Researcher: This site on the bacterial XisI protein mixes acidic and polar loop residues with exposed hydrophobic side chains. How does a binder cover the greasy parts while giving partners to polar groups that lose their water? The starting point is a 66-residue minibinder.

Target sequence: MEKIVTCYQTCIKRVLSAYQELNTEWSKVELIFDDEHRHYMAYRVGWFKHKRIHFCLVHIDICDDMVIIQANNTEDLIDENLITQGIPSDKICLGLLPPDVRKSVGWANQTG

Starting binder: GERERLKEILENIFFGRRTAEKLRKKKEDPEFVERIVKLASQKGLYFSPEEIKEVLEEVIEELEKQ

The predicted pose of the binder on its target:
Amino acid sequence: MEKIVTCYQTCIKRVLSAYQELNTEWSKVELIFDDEHRHYMAYRVGWFKHKRIHFCLVHIDICDDMVIIQANNTEDLIDENLITQGIPSDKICLGLLPPDVRKSVGWANQTG
Amino acid sequence: GERERLKEILENIFFGRRTAEKLRKKKEDPEFVERIVKLASQKGLYFSPEEIKEVLEEVIEELEKQ
Repeated sequence: MEKIVTCYQTCIKRVLSAYQELNTEWSKVELIFDDEHRHYMAYRVGWFKHKRIHFCLVHIDICDDMVIIQANNTEDLIDENLITQGIPSDKICLGLLPPDVRKSVGWANQTG
Repeated sequence: GERERLKEILENIFFGRRTAEKLRKKKEDPEFVERIVKLASQKGLYFSPEEIKEVLEEVIEELEKQ
């Protein structure tokens, strides 16, 4: 259990760290890794002229042995990126969907 | 409604004047459009590829005004 969670933390950090390549002259990506409470976030922070740029790009939690995608404001399919890093698809949950909608998107694709 | 939600989501993903030029090319790539269809479905939004292209055109037009 603990070794699996440590592996997931490493995979999540790799996926989120890639977003630091999205820095611009007016904004940067800030990574927020909280291993104790198992929260992992990437935020875009900056200013374009007088417009404040501040929003969550990705928010991922670990709850028990599940990896929960809480937010995704990127063009990437975050679940696919996590699978590529080695997290089994049956351990990934789309927390950004209400429970009744989750049935229609086929969360258990690993069984079919 | 849901079309406006999709537009807002895509505007958070794609911003900046130079992005408009890239999007005009990408919106004609079926693999890119299918990725956006999947991305929207992961947010509970179900649109056809044709509808995705229409919303992308609106986003591109907004970006070109910047």

Modeller: The structures and binding effects here are all computed predictions, not experimental measurements. Initially, binder Ile13 and Phe14 in helix 1 lie against the target loop containing Glu75. In binder helix 3, Arg35, Lys38 and Leu39 gather around target Leu77. Each round mutates the parent sequence, meaning the best design so far.

Researcher: Is R35M with Y46F predicted to give a stronger binder, a weaker binder, or no change?

Modeller: A much weaker binder. Arg35 pairs with target Glu75, hydrogen-bonds to its backbone and touches Leu77, whereas the variant cannot be placed reliably. Methionine lacks that polar chemistry, a plausible cause, though the change at Tyr46, a loop residue without steady contact, may contribute.

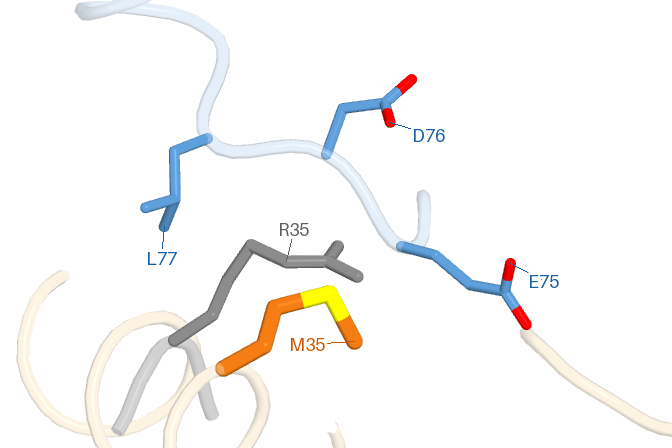
R35M beside target Glu75, Asp76 and Leu77, with the old side chain gray, the new one orange and target residues blue. The close-ups each come from a single predicted structure, whose polar contacts are dashed; only those that persist from model to model count as bonds in the text.

Researcher: What's I36M likely to do to binding?

Modeller: Likely enhance it, so it enters the parent sequence. Ile36 in helix 3 has no lasting target contact, while Met36 rests against target Glu75. The longer, unbranched chain presumably reaches further.

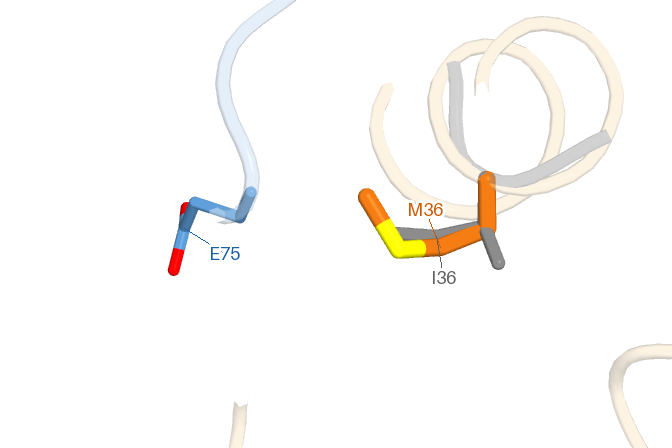
I36M beside target Glu75.

Researcher: Is complex formation favoured or disfavoured by R17L?

Modeller: Neither, by prediction, and the parent sequence stays. Neither arginine nor leucine engages the target steadily from this loop position.

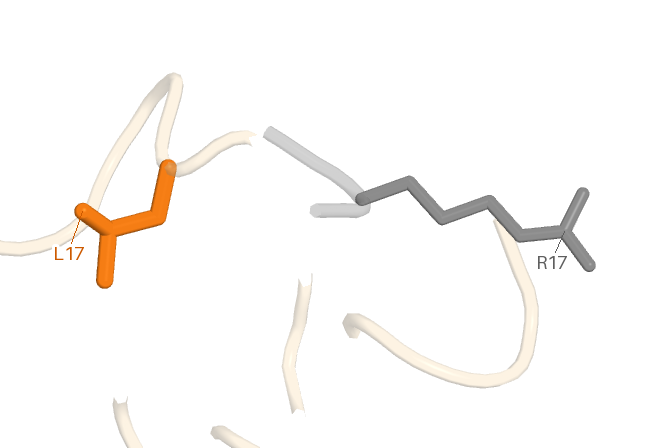
R17L, with the old binder overlaid on the new pose and no target residue close enough to draw.

Researcher: I need a binder at least as good as the parent sequence. Does F32L with L39F clear that bar?

Modeller: No, it is predicted to fall far short. In helix 3, Phe32 only grazes target Glu75, while Leu39 meets target Leu77. The variant has no dependable pose. A ring at 39 may crowd that contact, but neither mutation is isolated.

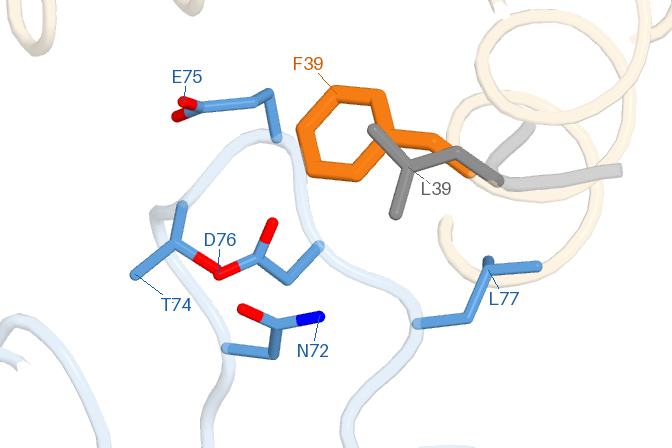
L39F beside target Glu75, Asp76 and Leu77.

Researcher: Sort L10F, N12R, R17L and L63I together: stronger, weaker or unchanged?

Modeller: Predicted stronger, and all four carry forward. In helix 1, Asn12 merely brushes target Phe55 and Asn73, whereas Arg12 lies against both. Its longer chain may explain the gain. Positions 10, 17 and 63 make no steady contact, but could act through the fold.

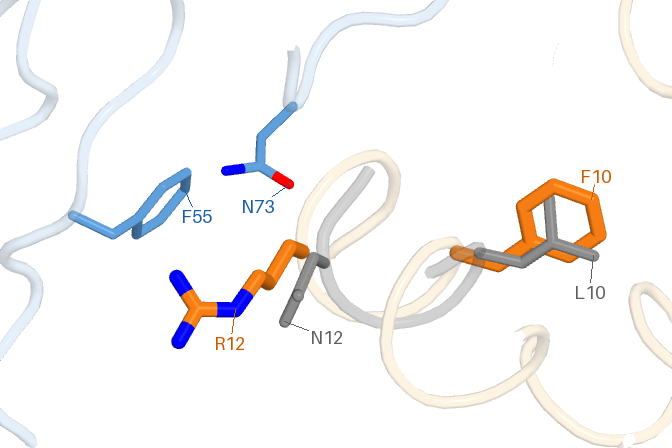
N12R and L10F with target Phe55 and Asn73.

Researcher: What are I13T, M36I, L39A and K43Y likely to do?

Modeller: Likely diminish binding greatly. They alter Ile13 and Met36 against the target's Glu75 loop, Leu39 against target Leu77, and the Lys43 hydrogen bond to target Asn72's backbone. No reliable complex emerges, and the blame cannot be divided.

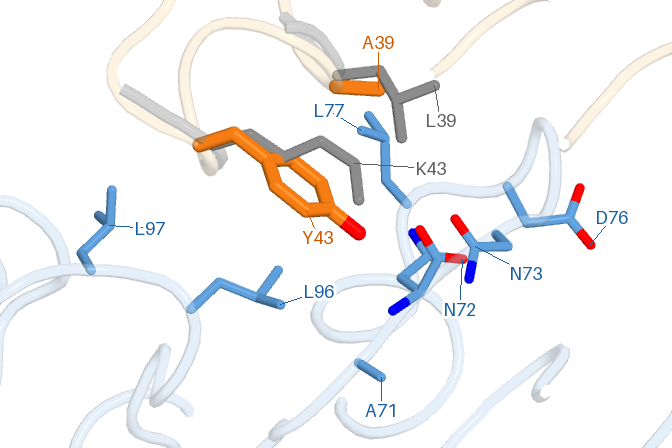
K43Y and L39A overlaid on the earlier pose, near target Asn72, Leu77 and Leu96.

Researcher: Do E11L, R12N, I13S and K26V favour or disfavour the complex?

Modeller: They strongly disfavour it in the model. Asn12 keeps only target Phe55, and Ser13 only Thr74, where isoleucine spans target Asn73 to Glu75. Val26 in helix 2 loses lysine's salt bridge to target Glu75, and position 11 stays unengaged. New contacts from binder residues 15, 17 and 18 apparently cannot compensate.

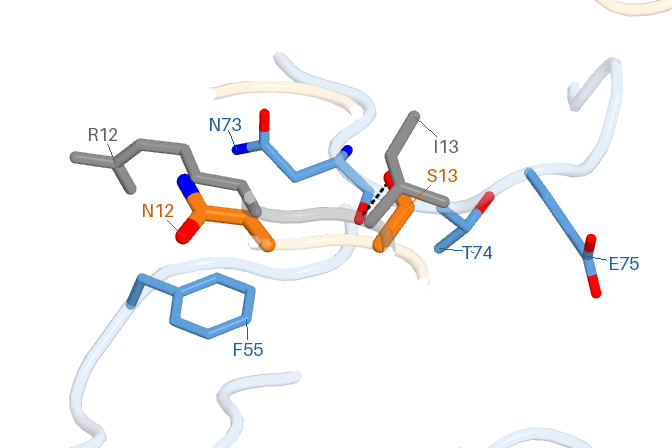
I13S and R12N with target Phe55, Asn73, Thr74 and Glu75.

Researcher: Does the R12L, I13L, F15H and Q42A variant at least match the parent sequence?

Modeller: No, its predicted binding falls far short. The binder sits differently, with Leu12 on target Leu97 and Pro98, and Leu13 on target Leu94 and Leu97. His15 gives up phenylalanine's contacts with target Arg44 and Phe55, and Ala42 loses target Leu94 and the hydrogen bond to Asp79. Hydrophobic contact elsewhere seems a poor substitute.

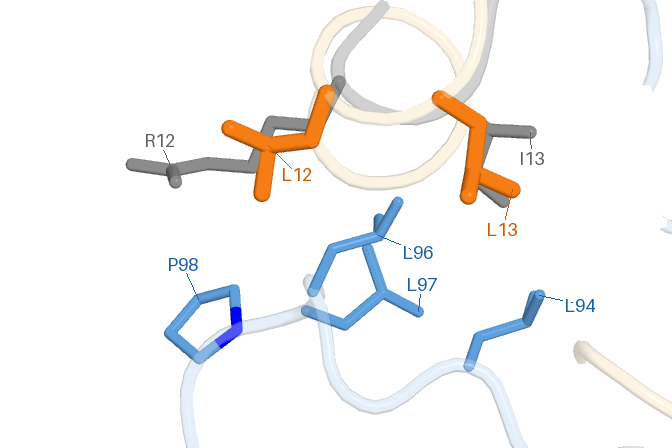
I13L and R12L near target Leu94, Leu97 and Pro98, with the old binder overlaid on the new pose.

Researcher: Stronger, weaker or no change for R12N, I13T, F15E and P49S?

Modeller: Predicted weaker. Asn12 and Thr13 retain their partners, and position 49 has none. In the loop, Glu15 leaves target Arg44 but pairs with Lys51 and touches Ile53 and Phe55. Binder Arg18 also approaches that lysine, so repulsion and reduced hydrophobic burial may outweigh the new salt bridge.

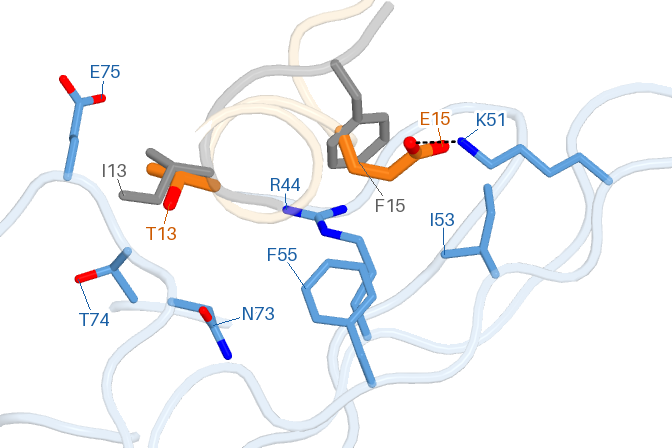
F15E and I13T with target Arg44, Lys51, Phe55 and Thr74.

Researcher: What should I expect from M36W with L39A?

Modeller: Much weaker predicted binding. Trp36 still meets target Glu75, but Ala39 hardly reaches target Leu77, and binder Lys26 loses its salt bridge. Uncovering Leu77 may cost more than new backbone hydrogen bonds to target Arg44 repay, though tryptophan's bulk could also matter.

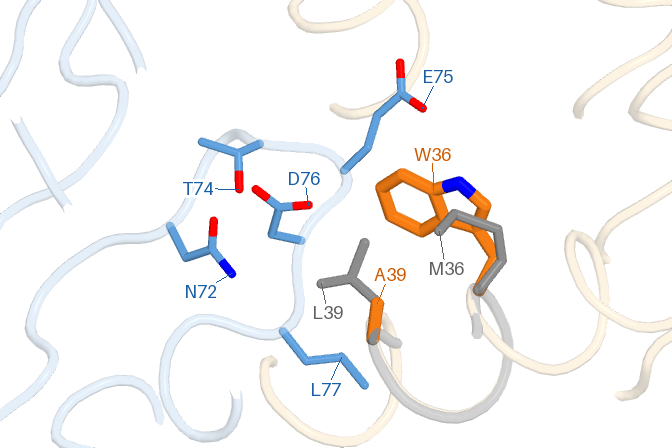
L39A and M36W beside target Glu75 and Leu77.

Researcher: Is the complex favoured or disfavoured by F15Q, K26Y, M36R and L39Y?

Modeller: Disfavoured, the model suggests. Arg36 hydrogen-bonds to the target backbone at Glu75, and Tyr39 at Asn72 and Thr74. However, Gln15 loses target Arg44 and Phe55, and Tyr26 loses the salt bridge. New hydrogen bonds must first displace water, so they may return little.

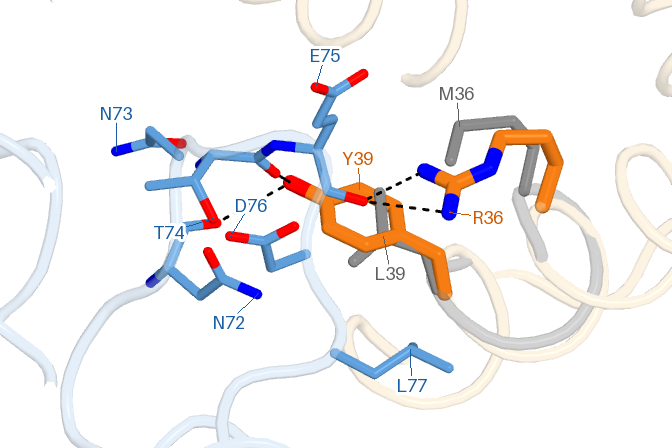
L39Y and M36R beside target Asn72, Thr74, Glu75 and Leu77.

Researcher: Do F14V, F15I, K38F and L39Y keep binding at least level?

Modeller: No, it is predicted to drop sharply. In the parent sequence, Phe14 covers target Glu75, Phe15 meets target Arg44 and Phe55, and Lys38 and Leu39 share target Leu77, with the lysine also pairing with target Glu80. The variant finds no trustworthy pose, perhaps because rings are removed where they fit and added where they crowd.

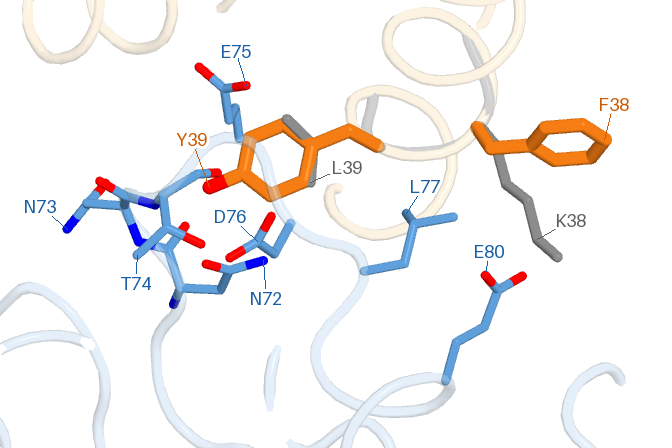
L39Y and K38F overlaid on the earlier pose, near target Leu77 and Glu80.

Researcher: Which bin takes R12S, I13H, F14K and L39N: stronger, weaker or unchanged?

Modeller: Weaker, as computed. Ser12 and His13 form backbone hydrogen bonds with target Arg44, and Lys14 shifts from target Glu75 to Leu22. Asn39 trades target Leu77 for hydrogen bonds to the neighbouring backbone, and binder Lys26 loses its salt bridge. Again, polar contacts seem not to replace hydrophobic ones.

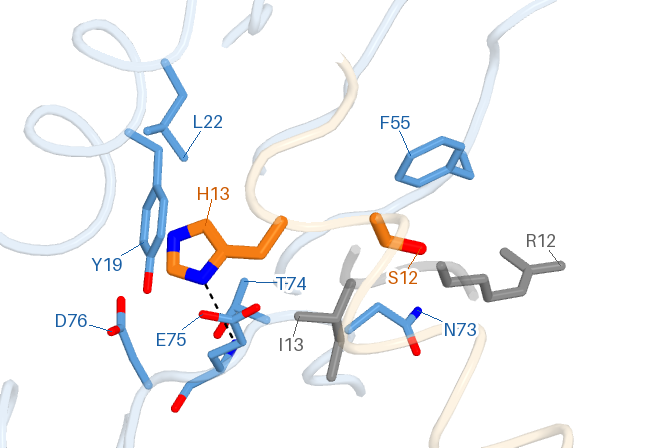
I13H and R12S with target Tyr19, Leu22, Phe55 and Glu75.

Researcher: What's K22E with R35K likely to do to binding?

Modeller: Likely enhance it, and both join the parent sequence. Lys35 keeps the hydrogen bond to target Glu75's backbone, adding a salt bridge to Asp76 and contact with Leu77. Binder Phe15 gains target Phe48, Lys51 and a backbone hydrogen bond to Arg44, while binder Lys26 loses its salt bridge. Glu22 in helix 2 has no steady contact, but this round cannot separate the two mutations.

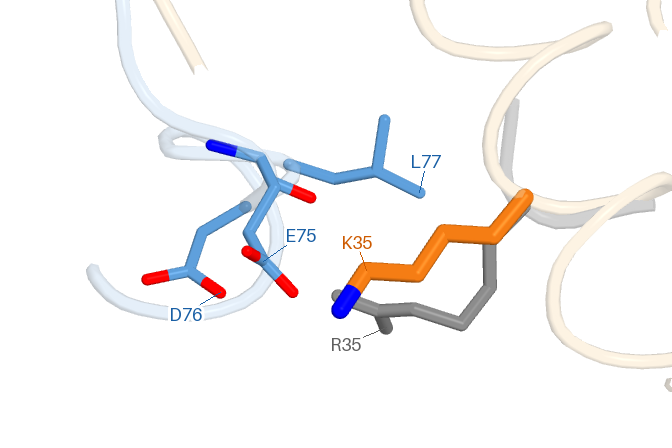
R35K beside target Glu75, Asp76 and Leu77.

Researcher: Does K27R favour or disfavour the complex?

Modeller: Neither in the prediction, so it is not kept. This helix 2 position stays positive and has no stable target partner either way.

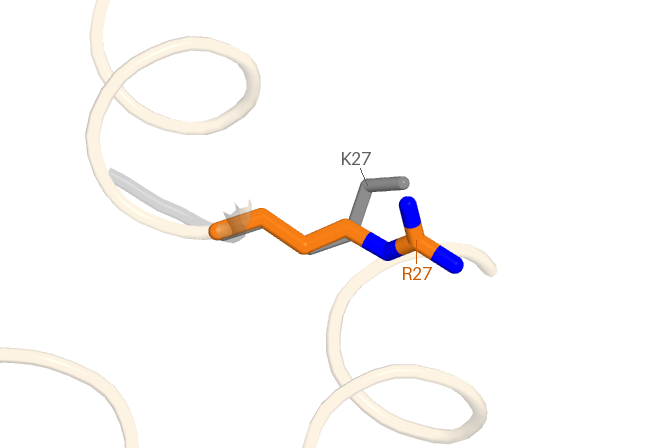
K27R, with no target residue close enough to draw.

Researcher: Is the K35S variant at least as good as the parent sequence?

Modeller: No, its expected binding is far weaker. Lys35 engages target Glu75, Asp76 and Leu77, and with serine the binder cannot be placed convincingly. This single mutation suggests that length, positive charge or both are needed.

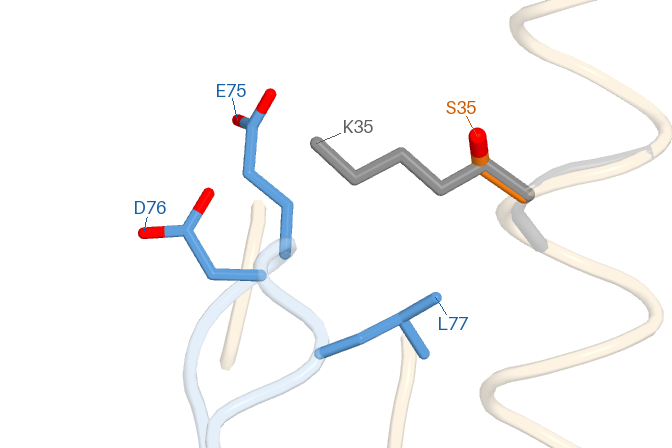
K35S overlaid on the earlier pose, beside target Glu75, Asp76 and Leu77.

Researcher: Stronger, weaker or no change for G16P with R18E?

Modeller: Predicted weaker. In the binder loop, Arg18 pairs with target Glu75, whereas Glu18 puts a like charge beside it. Pro16 loses glycine's faint contacts, and the Phe15 backbone hydrogen bond to target Arg44 disappears. Repulsion and a stiffened loop are both plausible causes.

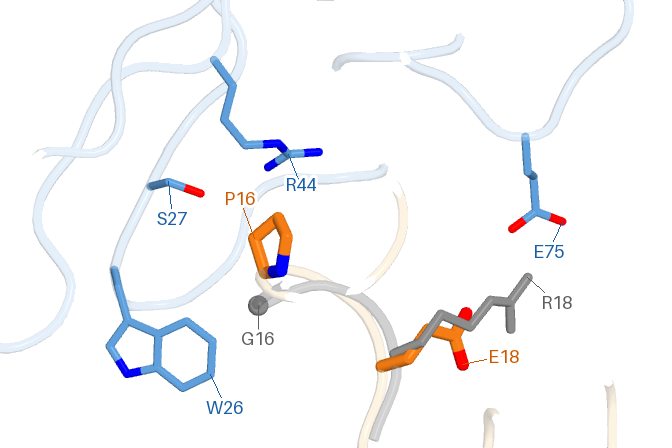
G16P and R18E with target Trp26, Arg44 and Glu75.

Researcher: What's K35R likely to do?

Modeller: Likely nothing to predicted binding, so Lys35 stays. Arginine pairs with target Glu75 instead of Asp76 and still touches Leu77. Since either residue serves, the earlier paired gain may owe more to K22E, which its contacts do not explain.

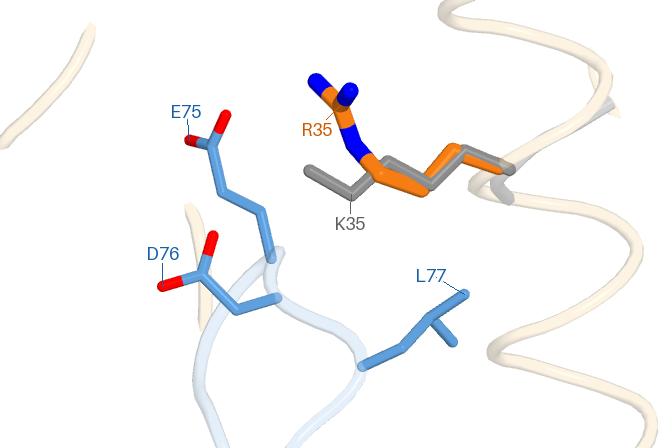
K35R beside target Glu75, Asp76 and Leu77.

Researcher: Which design is best overall?

Modeller: The one carrying L10F, N12R, R17L, K22E, R35K, I36M and L63I. It is predicted to bind far better than the start, with a confidently modelled interface.

Final binder: GERERLKEIFERIFFGLRTAEELRKKKEDPEFVEKMVKLASQKGLYFSPEEIKEVLEEVIEEIEKQ

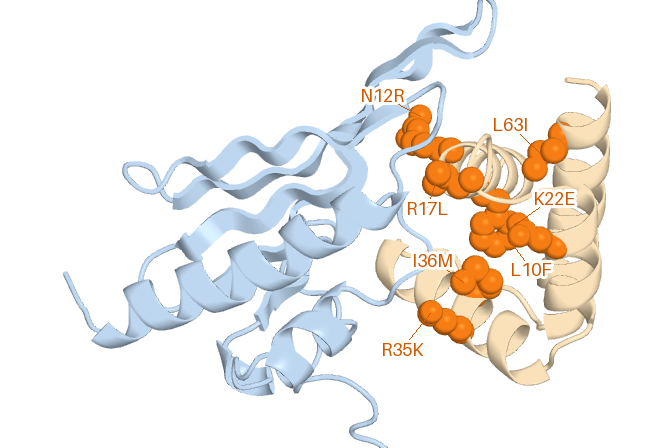
The final complex, with the target pale blue, the binder pale orange and side chains that differ from the start as orange spheres.

Researcher: What does this target want from a binder?

Modeller: The predictions favour surrounding the target loop from Asn73 to Leu77 with hydrophobic and positive side chains. Single mutations support lysine or arginine at binder position 35 and methionine over isoleucine at 36. Combined mutations suggest, less firmly, Ile13 and Phe14 against that loop, Leu39 on target Leu77, Arg12 on target Phe55, Phe15 by target Arg44 and Phe48, and flexible Gly16 with Arg18 facing target Glu75. Binder Gln42 and Lys43 add hydrogen bonds to target Asp79 and the Asn72 backbone.

The predictions disfavour serine at 35 and combinations that put an acid at 18, resize Leu39, or make positions 13 to 15 polar, even when new hydrogen bonds appear.